The site on this target, a bacterial DNA-binding protein with a helix-turn-helix (HTH) domain, poses a problem of mixed chemistry. Its short helices and loops put positive and negative charges, neutral polar groups and hydrophobic side chains close together. A binder has to cover this surface while replacing the hydrogen bonds that the polar groups would otherwise make with water. The starting point is an 89-residue minibinder that meets the site mainly with its third helix and the loop between its first two helices. All structures and binding outcomes here are computed predictions, and none has been measured.

Target sequence: MAEGTQITPEDLDLASPFEKYEGKGLREAREELERDLIQRAISRSRGNISKAAEELGISRPTLYEMMERLKIIKKEV

Starting binder sequence: SMSLEEIFRRVISRDFPGYTEEEIEAAIRGARRFAREEGISESEVTEDFAYKFMNAVEWIEHYAYRHGLTIDEVPPEIARNMIRAALAQ

Computed backbone of the complex, before any changes:
């Protein structure tokens, strides 16, 4: 009987990077990651949406669509 | 010395990638209108002014998208208040 798969150290660490996704379906986990990436890019760009979109490798209109879908808004003052 | 248009084109090309020529022209028209309405001489426009104005334009665009509006349909007072807030920091 042949056994196929070698487990690497990274395989054993996968639980750590996935802790915040436990109990989520694929769509919810994807959205949480997308929200996190977008919020970080906007923060690094100090609110410059054009630079955030460029960093994320998407267009400005695509970023607006994602922000609306994910309920990300600029904090109002 | 640089004109308002020259200043805006420089700031946009450097700091606001992805704007089309039509969008750039609209932003410049909006900036001239705002300056006139606020009593700001075009000769007083700086790169700092243009950067903050364009930052506001991006967030006005996001507001428009969120509400199913074109940018022209955004209530003018909402847009002006967002620009004033950006300029005031």
């Amino acid at each position: 009987m042949a056994e196929g798969t070698q487990i690497t150290p990274e395989d054993l660490d996968l639980a750590s990077p996935f802790e915040k996704y436990e109990g989520k379906g694929l769509r919810e986990a994807r959205e949480e990651l997308e929200r996190d990436l977008i919020q970080r890019a906007i923060s690094r760009s100090r609110g410059n949406i054009s630079k955030a979109a460029e960093e994320l490798g998407i267009s400005r209109p695509t970023l607006y669509e994602m922000m609306e879908r994910l309920k990300i808004i600029k904090k109002e003052v | 010395s640089m004109s308002l248009e020259e200043i805006f084109r420089r700031v946009i090309s450097r700091d606001f990638p992805g704007y089309t020529e039509e969008e750039i022209e609209a932003a410049i028209r909006g900036a001239r209108r705002f300056a006139r309405e606020e009593g700001i001489s075009e000769s007083e426009v700086t790169e700092d002014f243009a950067y903050k104005f364009m930052n506001a334009v991006e967030w006005i665009e996001h507001y428009a998208y969120r509400h199913g509006l074109t940018i022209d349909e955004v209530p003018p007072e909402i847009a002006r208040n967002m620009i004033r807030a950006a300029l005031a920091q």

Each round makes one mutation in the current lead, the best design so far, and is judged against it.

## Round 1: Gly18→Tyr

Binder Gly18 lies in the loop, where its backbone hydrogen-bonds to target Arg60. Tyrosine here is predicted to weaken binding sharply, and the starting design remains the lead. The variant has no reliable docked arrangement, so its contacts cannot be read. The loop may need glycine's backbone freedom, or it may lack room for a ring.

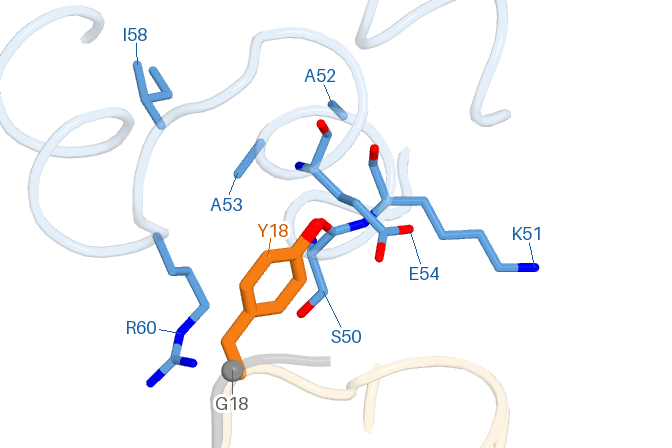
Gly18→Tyr is laid onto the earlier design's pose near target Ser50, Glu54 and Arg60, with the old residue gray, the new side chain orange and target residues blue. Dashes in these pictures mark polar contacts in a single prediction; the text counts only contacts that most of the models share.

## Round 2: Tyr19→Trp

The next loop residue, binder Tyr19, rests against target Arg60. Changing it to tryptophan is predicted to strengthen binding greatly, and this variant becomes the current lead. Trp19 keeps the Arg60 contact and adds a hydrogen bond to target Ser50, which also gains a bond to the backbone of binder Pro17. Binder His62 and Arg66 lose touch with target Ile73. The indole probably suits this spot because it offers both a broad face for the arginine and an NH for the serine.

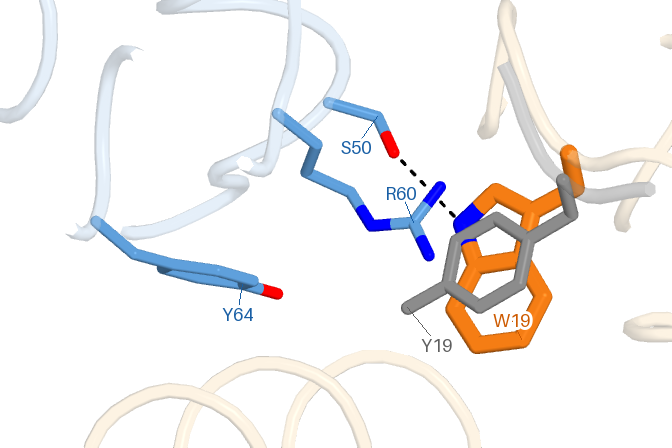
Tyr19→Trp is shown with target Ser50, Arg60 and Tyr64.

## Round 3: Glu58→Arg

Binder Glu58, in helix 3, hydrogen-bonds to the backbone of target Ile49 and Ser50 and to the Ser50 side chain. It also lies against those residues and target Arg60, while its own backbone bonds to target Tyr64. Arginine is predicted to weaken binding severely and is not kept. No trustworthy model of the complex emerges. A likely cause is that a long, positive donor replaces an acceptor facing backbone NH groups, close to the target's own arginine.

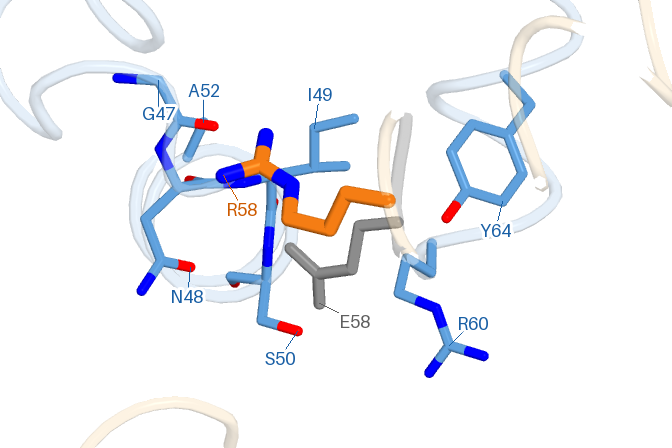
Glu58→Arg is overlaid on the earlier design's pose beside target Ile49, Ser50 and Arg60.

## Round 4: Glu58→Thr

Threonine puts a short, neutral side chain where binder Glu58 bonds to target Ile49 and Ser50. The mutation is predicted to weaken binding, so glutamate stays. Thr58 still touches Ile49 and keeps the backbone bond to target Tyr64, but the other hydrogen bonds vanish. Nearby contacts of binder Phe16, Pro17 and Trp59 loosen too, although binder Gln89 finds the backbone of target Val77. Threonine seems too short to stand in for the carboxylate.

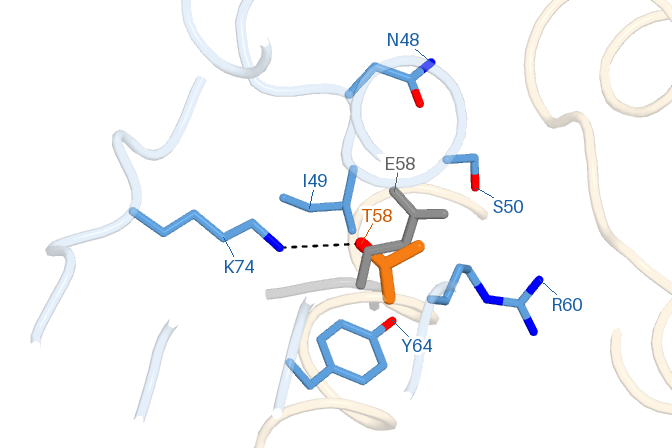
Glu58→Thr appears with target Ile49, Ser50, Arg60 and Tyr64.

## Round 5: Glu61→Ala

One helical turn along, binder Glu61 forms a salt bridge with target Arg60 and both hydrogen-bonds to and leans on target Tyr64. Trimming it to alanine is predicted to weaken binding substantially, and the lead stands. Ala61 keeps only the packing against Tyr64. Binder Pro17 loses its bond to target Ser50, while binder Trp59 picks up target Ile42. The carboxylate probably matters because it ties the arginine and tyrosine to helix 3 together.

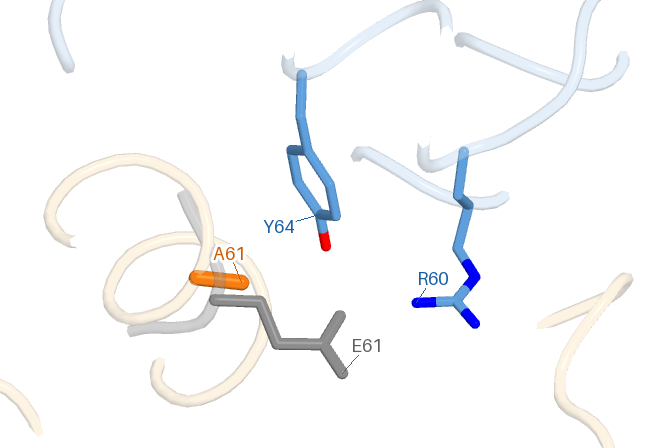
Glu61→Ala is drawn next to target Arg60 and Tyr64.

## Round 6: Glu58→Tyr

Tyrosine brings a ring and a hydroxyl to the spot where binder Glu58 engages target Ile49 and Ser50. This is predicted to weaken binding by a wide margin, and it is dropped. The variant cannot be placed on the target with confidence. Presumably the ring is too bulky, and a lone hydroxyl cannot reproduce the carboxylate's bonding pattern.

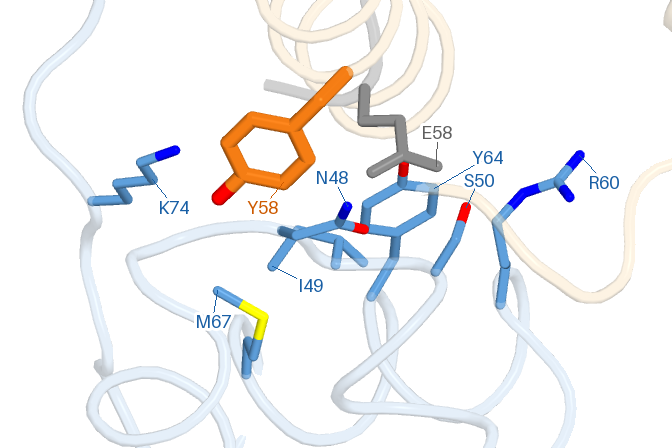
Glu58→Tyr is shown among target Ile49, Ser50, Arg60 and Tyr64.

## Round 7: Trp59→Thr

Binder Trp59, in helix 3, covers target Ile49, Met67, Lys74 and Val77 and hydrogen-bonds to the backbone of target Gly47. With threonine in its place, predicted binding is about the same, and the lead keeps tryptophan. Thr59 only grazes Lys74. Binder His62 gains a hydrogen bond to target Glu68, while binder Pro17 and Glu58 each give up a contact with target Ser50. The contacts do not explain why so large a side chain can go at so little cost.

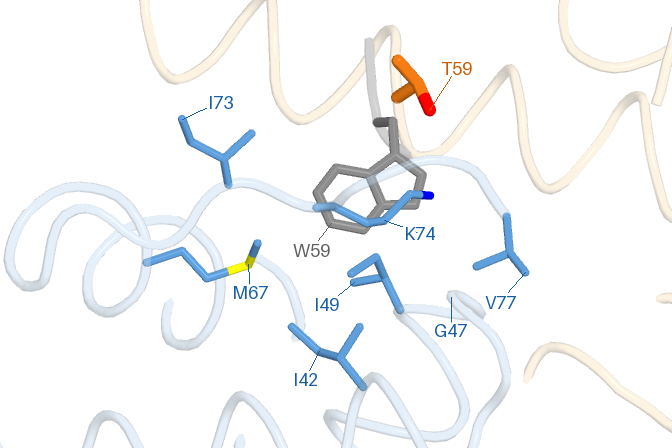
Trp59→Thr is displayed with target Gly47, Ile49, Met67, Lys74 and Val77.

## Round 8: His62→Phe

Binder His62 sits on helix 3 against target Tyr64 and Met67. Phenylalanine is predicted to strengthen binding, and it joins Trp19 in the current lead. Phe62 holds both contacts and extends to target Glu68. A larger, less polar ring probably covers this stretch of target helix better and is easier to remove from water than an imidazole.

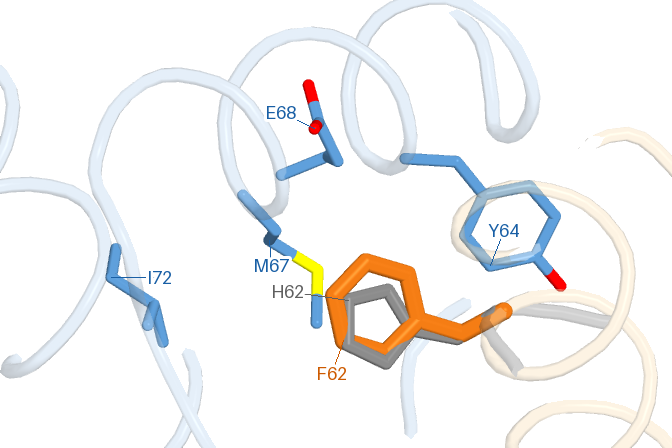
His62→Phe is seen against target Tyr64, Met67, Glu68 and Ile72.

## Round 9: Glu58→Met

Methionine has roughly the reach of binder Glu58 but lacks the carboxylate that bonds to target Ile49 and Ser50. The swap is predicted to weaken binding and is set aside. Met58 nestles against target Asn48, Ile49, Ser50 and Arg60, and binder Pro17 and Gly18 gain contacts with target Lys51 and Arg60, respectively. The side-chain hydrogen bonds are gone, however. Together with the other substitutions here, this suggests that filling the space is no substitute for satisfying the target's donors.

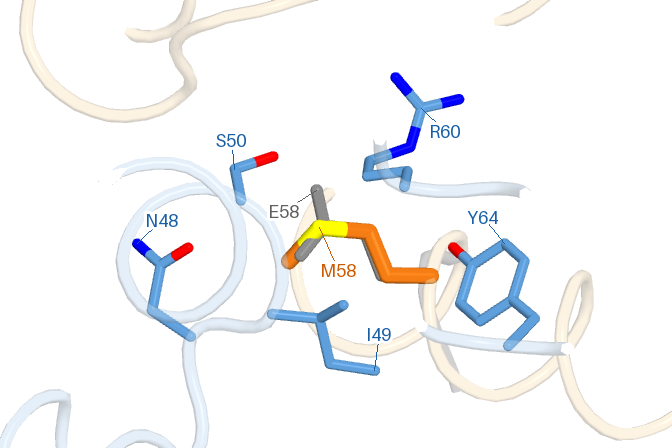
Glu58→Met is pictured with target Asn48, Ile49, Ser50 and Arg60.

## Round 10: Asp15→His

At the end of helix 1, binder Asp15 lies against target Lys51 in a salt bridge, and its backbone hydrogen-bonds to target Asn48. Histidine leaves predicted binding essentially unchanged, so aspartate is retained. His15 keeps the backbone bond and the packing, and it meets Lys51 with a hydrogen bond. A neutral polar partner appears to be enough for this lysine.

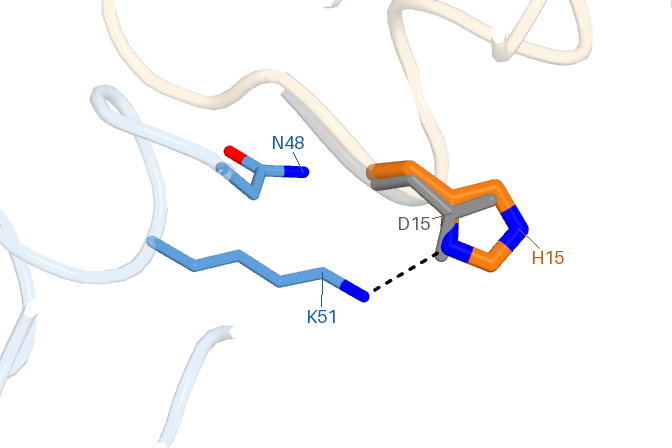
Asp15→His is shown beside target Asn48 and Lys51.

## Round 11: Glu23→Gly

Binder Glu23 reaches from helix 2 to form a salt bridge with target Arg60. Replacing it with glycine makes little difference to predicted binding, and the lead is unaltered. Gly23 has no lasting contact with the target. The bridge may add little because binder Glu61 already pairs with the same arginine.

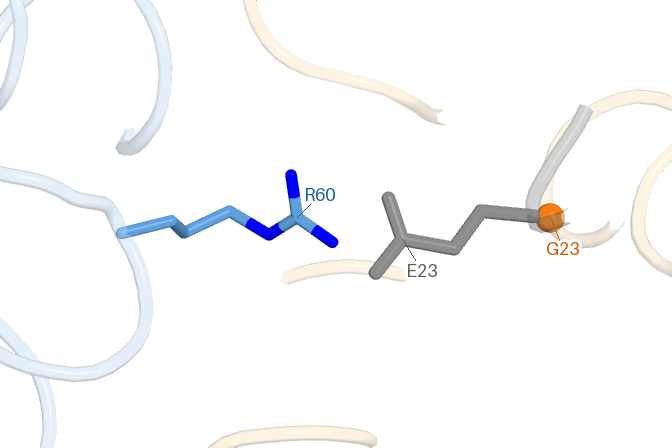
Glu23→Gly is drawn with target Arg60.

## Round 12: Phe16→Asp

Binder Phe16, at the start of the loop, presses on target Asn48 and Ser50. Aspartate is predicted to weaken binding heavily and goes no further. Asp16 hydrogen-bonds to Asn48, as does binder Asn55, but the ring's packing is lost. Binder Tyr51 shifts its bond from Asn48 to the backbone of target Ser45, and binder Glu58 comes away from target Arg60. Although its target neighbours are polar, the phenyl ring probably supplies a shape that holds this region in register.

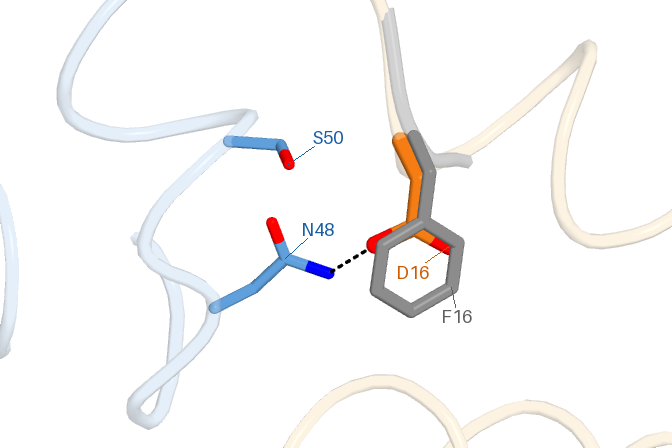
Phe16→Asp appears alongside target Asn48 and Ser50.

## Round 13: Phe62→Tyr

This mutation adds a hydroxyl to binder Phe62, whose ring lies on target Tyr64, Met67 and Glu68. Binding is predicted to hold about level, and phenylalanine stays. Tyr62 preserves the packing, reaches target Ile72 and hydrogen-bonds to the backbone of Met67, Glu68 and Ile72. Those bonds may only repay the cost of taking the hydroxyl out of water.

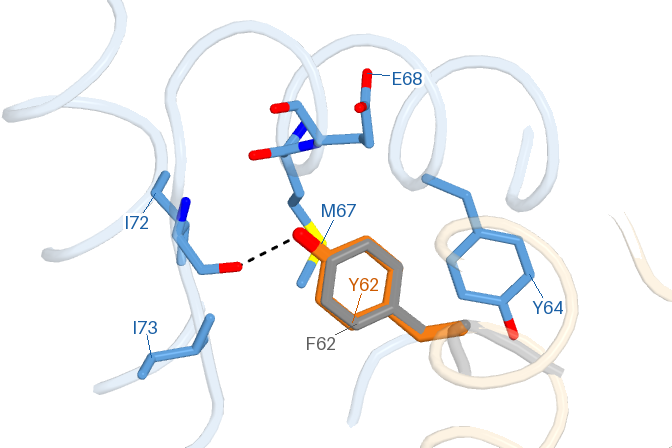
Phe62→Tyr is shown with target Tyr64, Met67, Glu68 and Ile72.

## Round 14: Glu23→Arg

Arginine reverses the charge of binder Glu23, the helix 2 partner of target Arg60. The reversal is predicted to weaken binding drastically and is discarded. Arg23 brings its positive charge close to that of Arg60. Since glycine is tolerated here, repulsion is a likelier cause than the missing salt bridge.

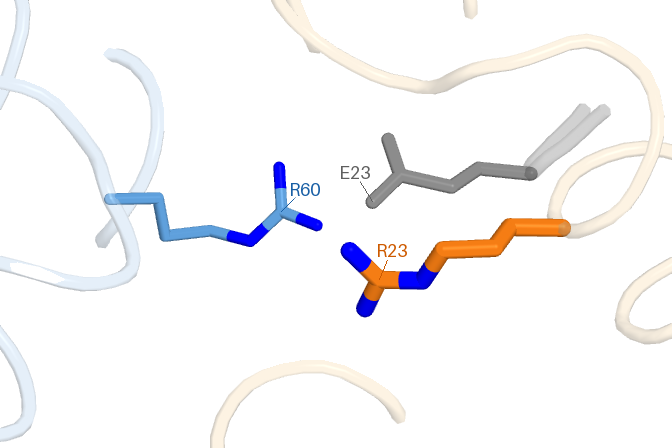
Glu23→Arg is pictured near target Arg60.

## Round 15: Phe62→Leu

Leucine keeps the hydrophobic character of binder Phe62, which touches target Tyr64, Met67 and Glu68, but removes the ring. The change is predicted to weaken binding, leaving the lead as it is. Leu62 contacts Tyr64 and Met67 but falls short of Glu68, which forms a salt bridge with binder Arg66. Phenylalanine and tyrosine both reach Glu68 while histidine and leucine do not, so the breadth of a six-membered ring seems to count.

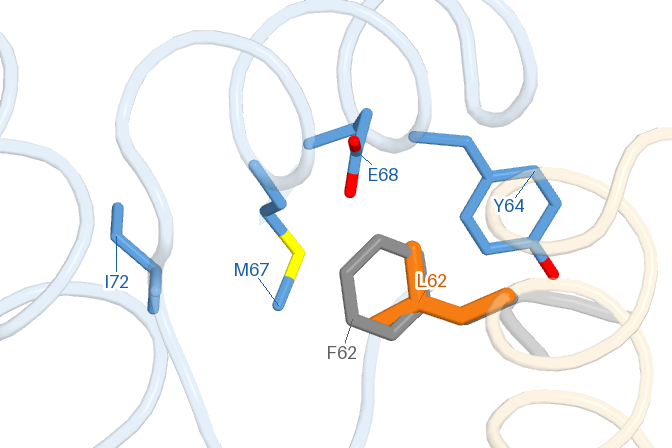
Phe62→Leu is displayed against target Tyr64, Met67 and Glu68.

## Round 16: Tyr65→Leu

Further along helix 3, binder Tyr65 rests on target Tyr64, Glu65 and Glu68. Leucine has no clear effect on predicted binding and is not adopted. Leu65 touches the same target residues, suggesting that this position needs some nonpolar bulk at most, with no particular role for the ring or hydroxyl.

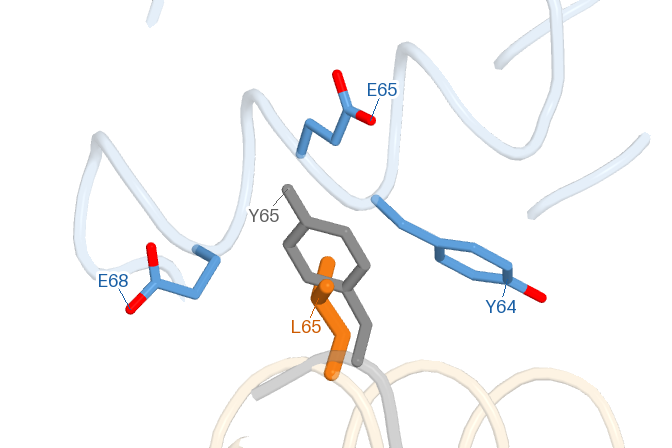
Tyr65→Leu is seen with target Tyr64, Glu65 and Glu68.

## Round 17: Phe16→Trp

Tryptophan enlarges the ring with which binder Phe16 meets target Asn48 and Ser50. It is predicted to weaken binding, and the lead keeps phenylalanine. Trp16 touches the same residues, but binder Pro17 stops packing on Ser50, binder Tyr51 loses its bond to Asn48, and binder Glu58 leaves target Arg60. New contacts from binder Asn55 and Trp59 evidently do not compensate. Aspartate disturbs Tyr51 and Glu58 in the same way, which points to a space that fits phenylalanine closely.

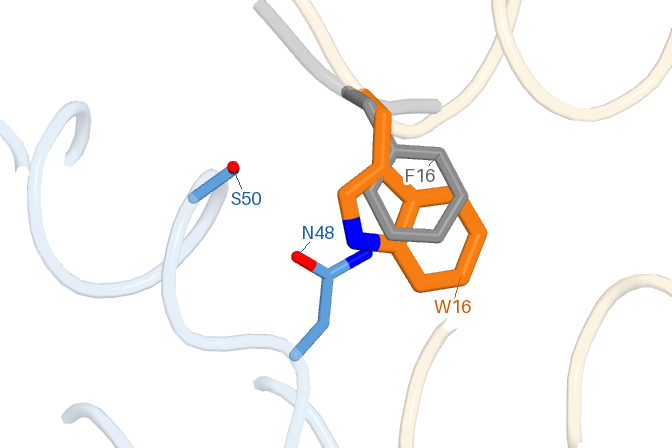
Phe16→Trp is drawn beside target Asn48 and Ser50.

## Round 18: Tyr51→Phe

Binder Tyr51, in helix 3, hydrogen-bonds to target Asn48. Removing its hydroxyl is predicted to weaken binding, so tyrosine remains. Phe51 hardly reaches Asn48, and binder Asp15 loses both its packing and its salt bridge with target Lys51. The hydroxyl probably helps to position this edge of the interface.

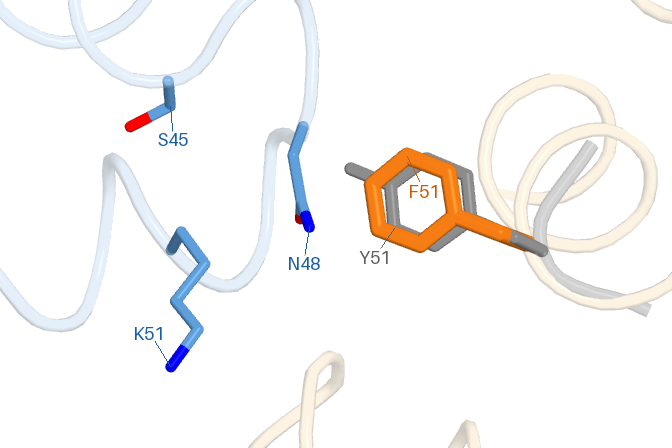
Tyr51→Phe is shown with target Ser45, Asn48 and Lys51.

## Round 19: Asp15→Gln

Glutamine offers a neutral amide in place of binder Asp15, which pairs with target Lys51 and bonds through its backbone to target Asn48. Predicted binding stays much as it was, and the mutation is not carried forward. Gln15 keeps the backbone bond and both packs against and hydrogen-bonds to Lys51, which binder Pro17 now also touches. As with histidine, the negative charge appears dispensable.

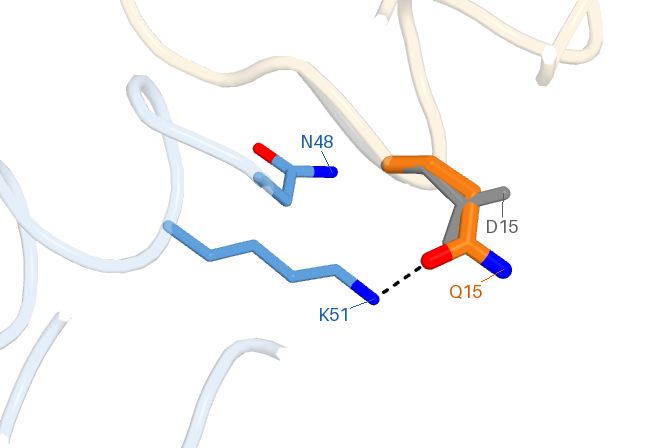
Asp15→Gln is pictured with target Asn48 and Lys51.

## The resulting design

The best design carries Tyr19→Trp and His62→Phe. It is predicted to bind far more strongly than the starting design, with a confidently modelled interface.

Final binder sequence: SMSLEEIFRRVISRDFPGWTEEEIEAAIRGARRFAREEGISESEVTEDFAYKFMNAVEWIEFYAYRHGLTIDEVPPEIARNMIRAALAQ

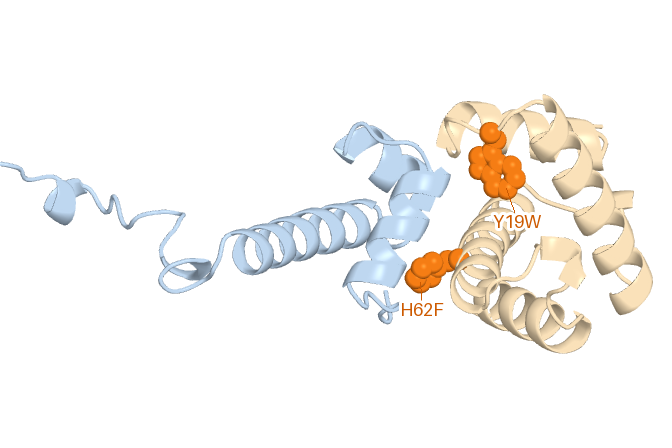
The whole final complex is shown with the target pale blue, the binder pale orange and the side chains that differ from the start as orange spheres.

## What this target wants

The predictions favor a binder built around target Asn48 to Ser50, Arg60 and Tyr64. Binder Glu58 and Glu61 carry the polar core, the first accepting hydrogen bonds from the Ile49 and Ser50 region and the second engaging Arg60 and Tyr64. In the binder's loop, the favored residues are phenylalanine at 16, glycine at 18 and tryptophan at 19, where the indole links Ser50 and Arg60. Binder position 51 does best with tyrosine's hydroxyl toward Asn48, and position 62 with phenylalanine or tyrosine across target Tyr64, Met67 and Glu68.

Other binder positions look more forgiving in single mutations: 15 accepts histidine or glutamine, 23 glycine, 59 threonine and 65 leucine. The predictions argue against positive charge near target Arg60, bulky rings at binder positions 18 or 58, an acid or an oversized ring at 16, and giving up either core carboxylate, even for a side chain that packs well.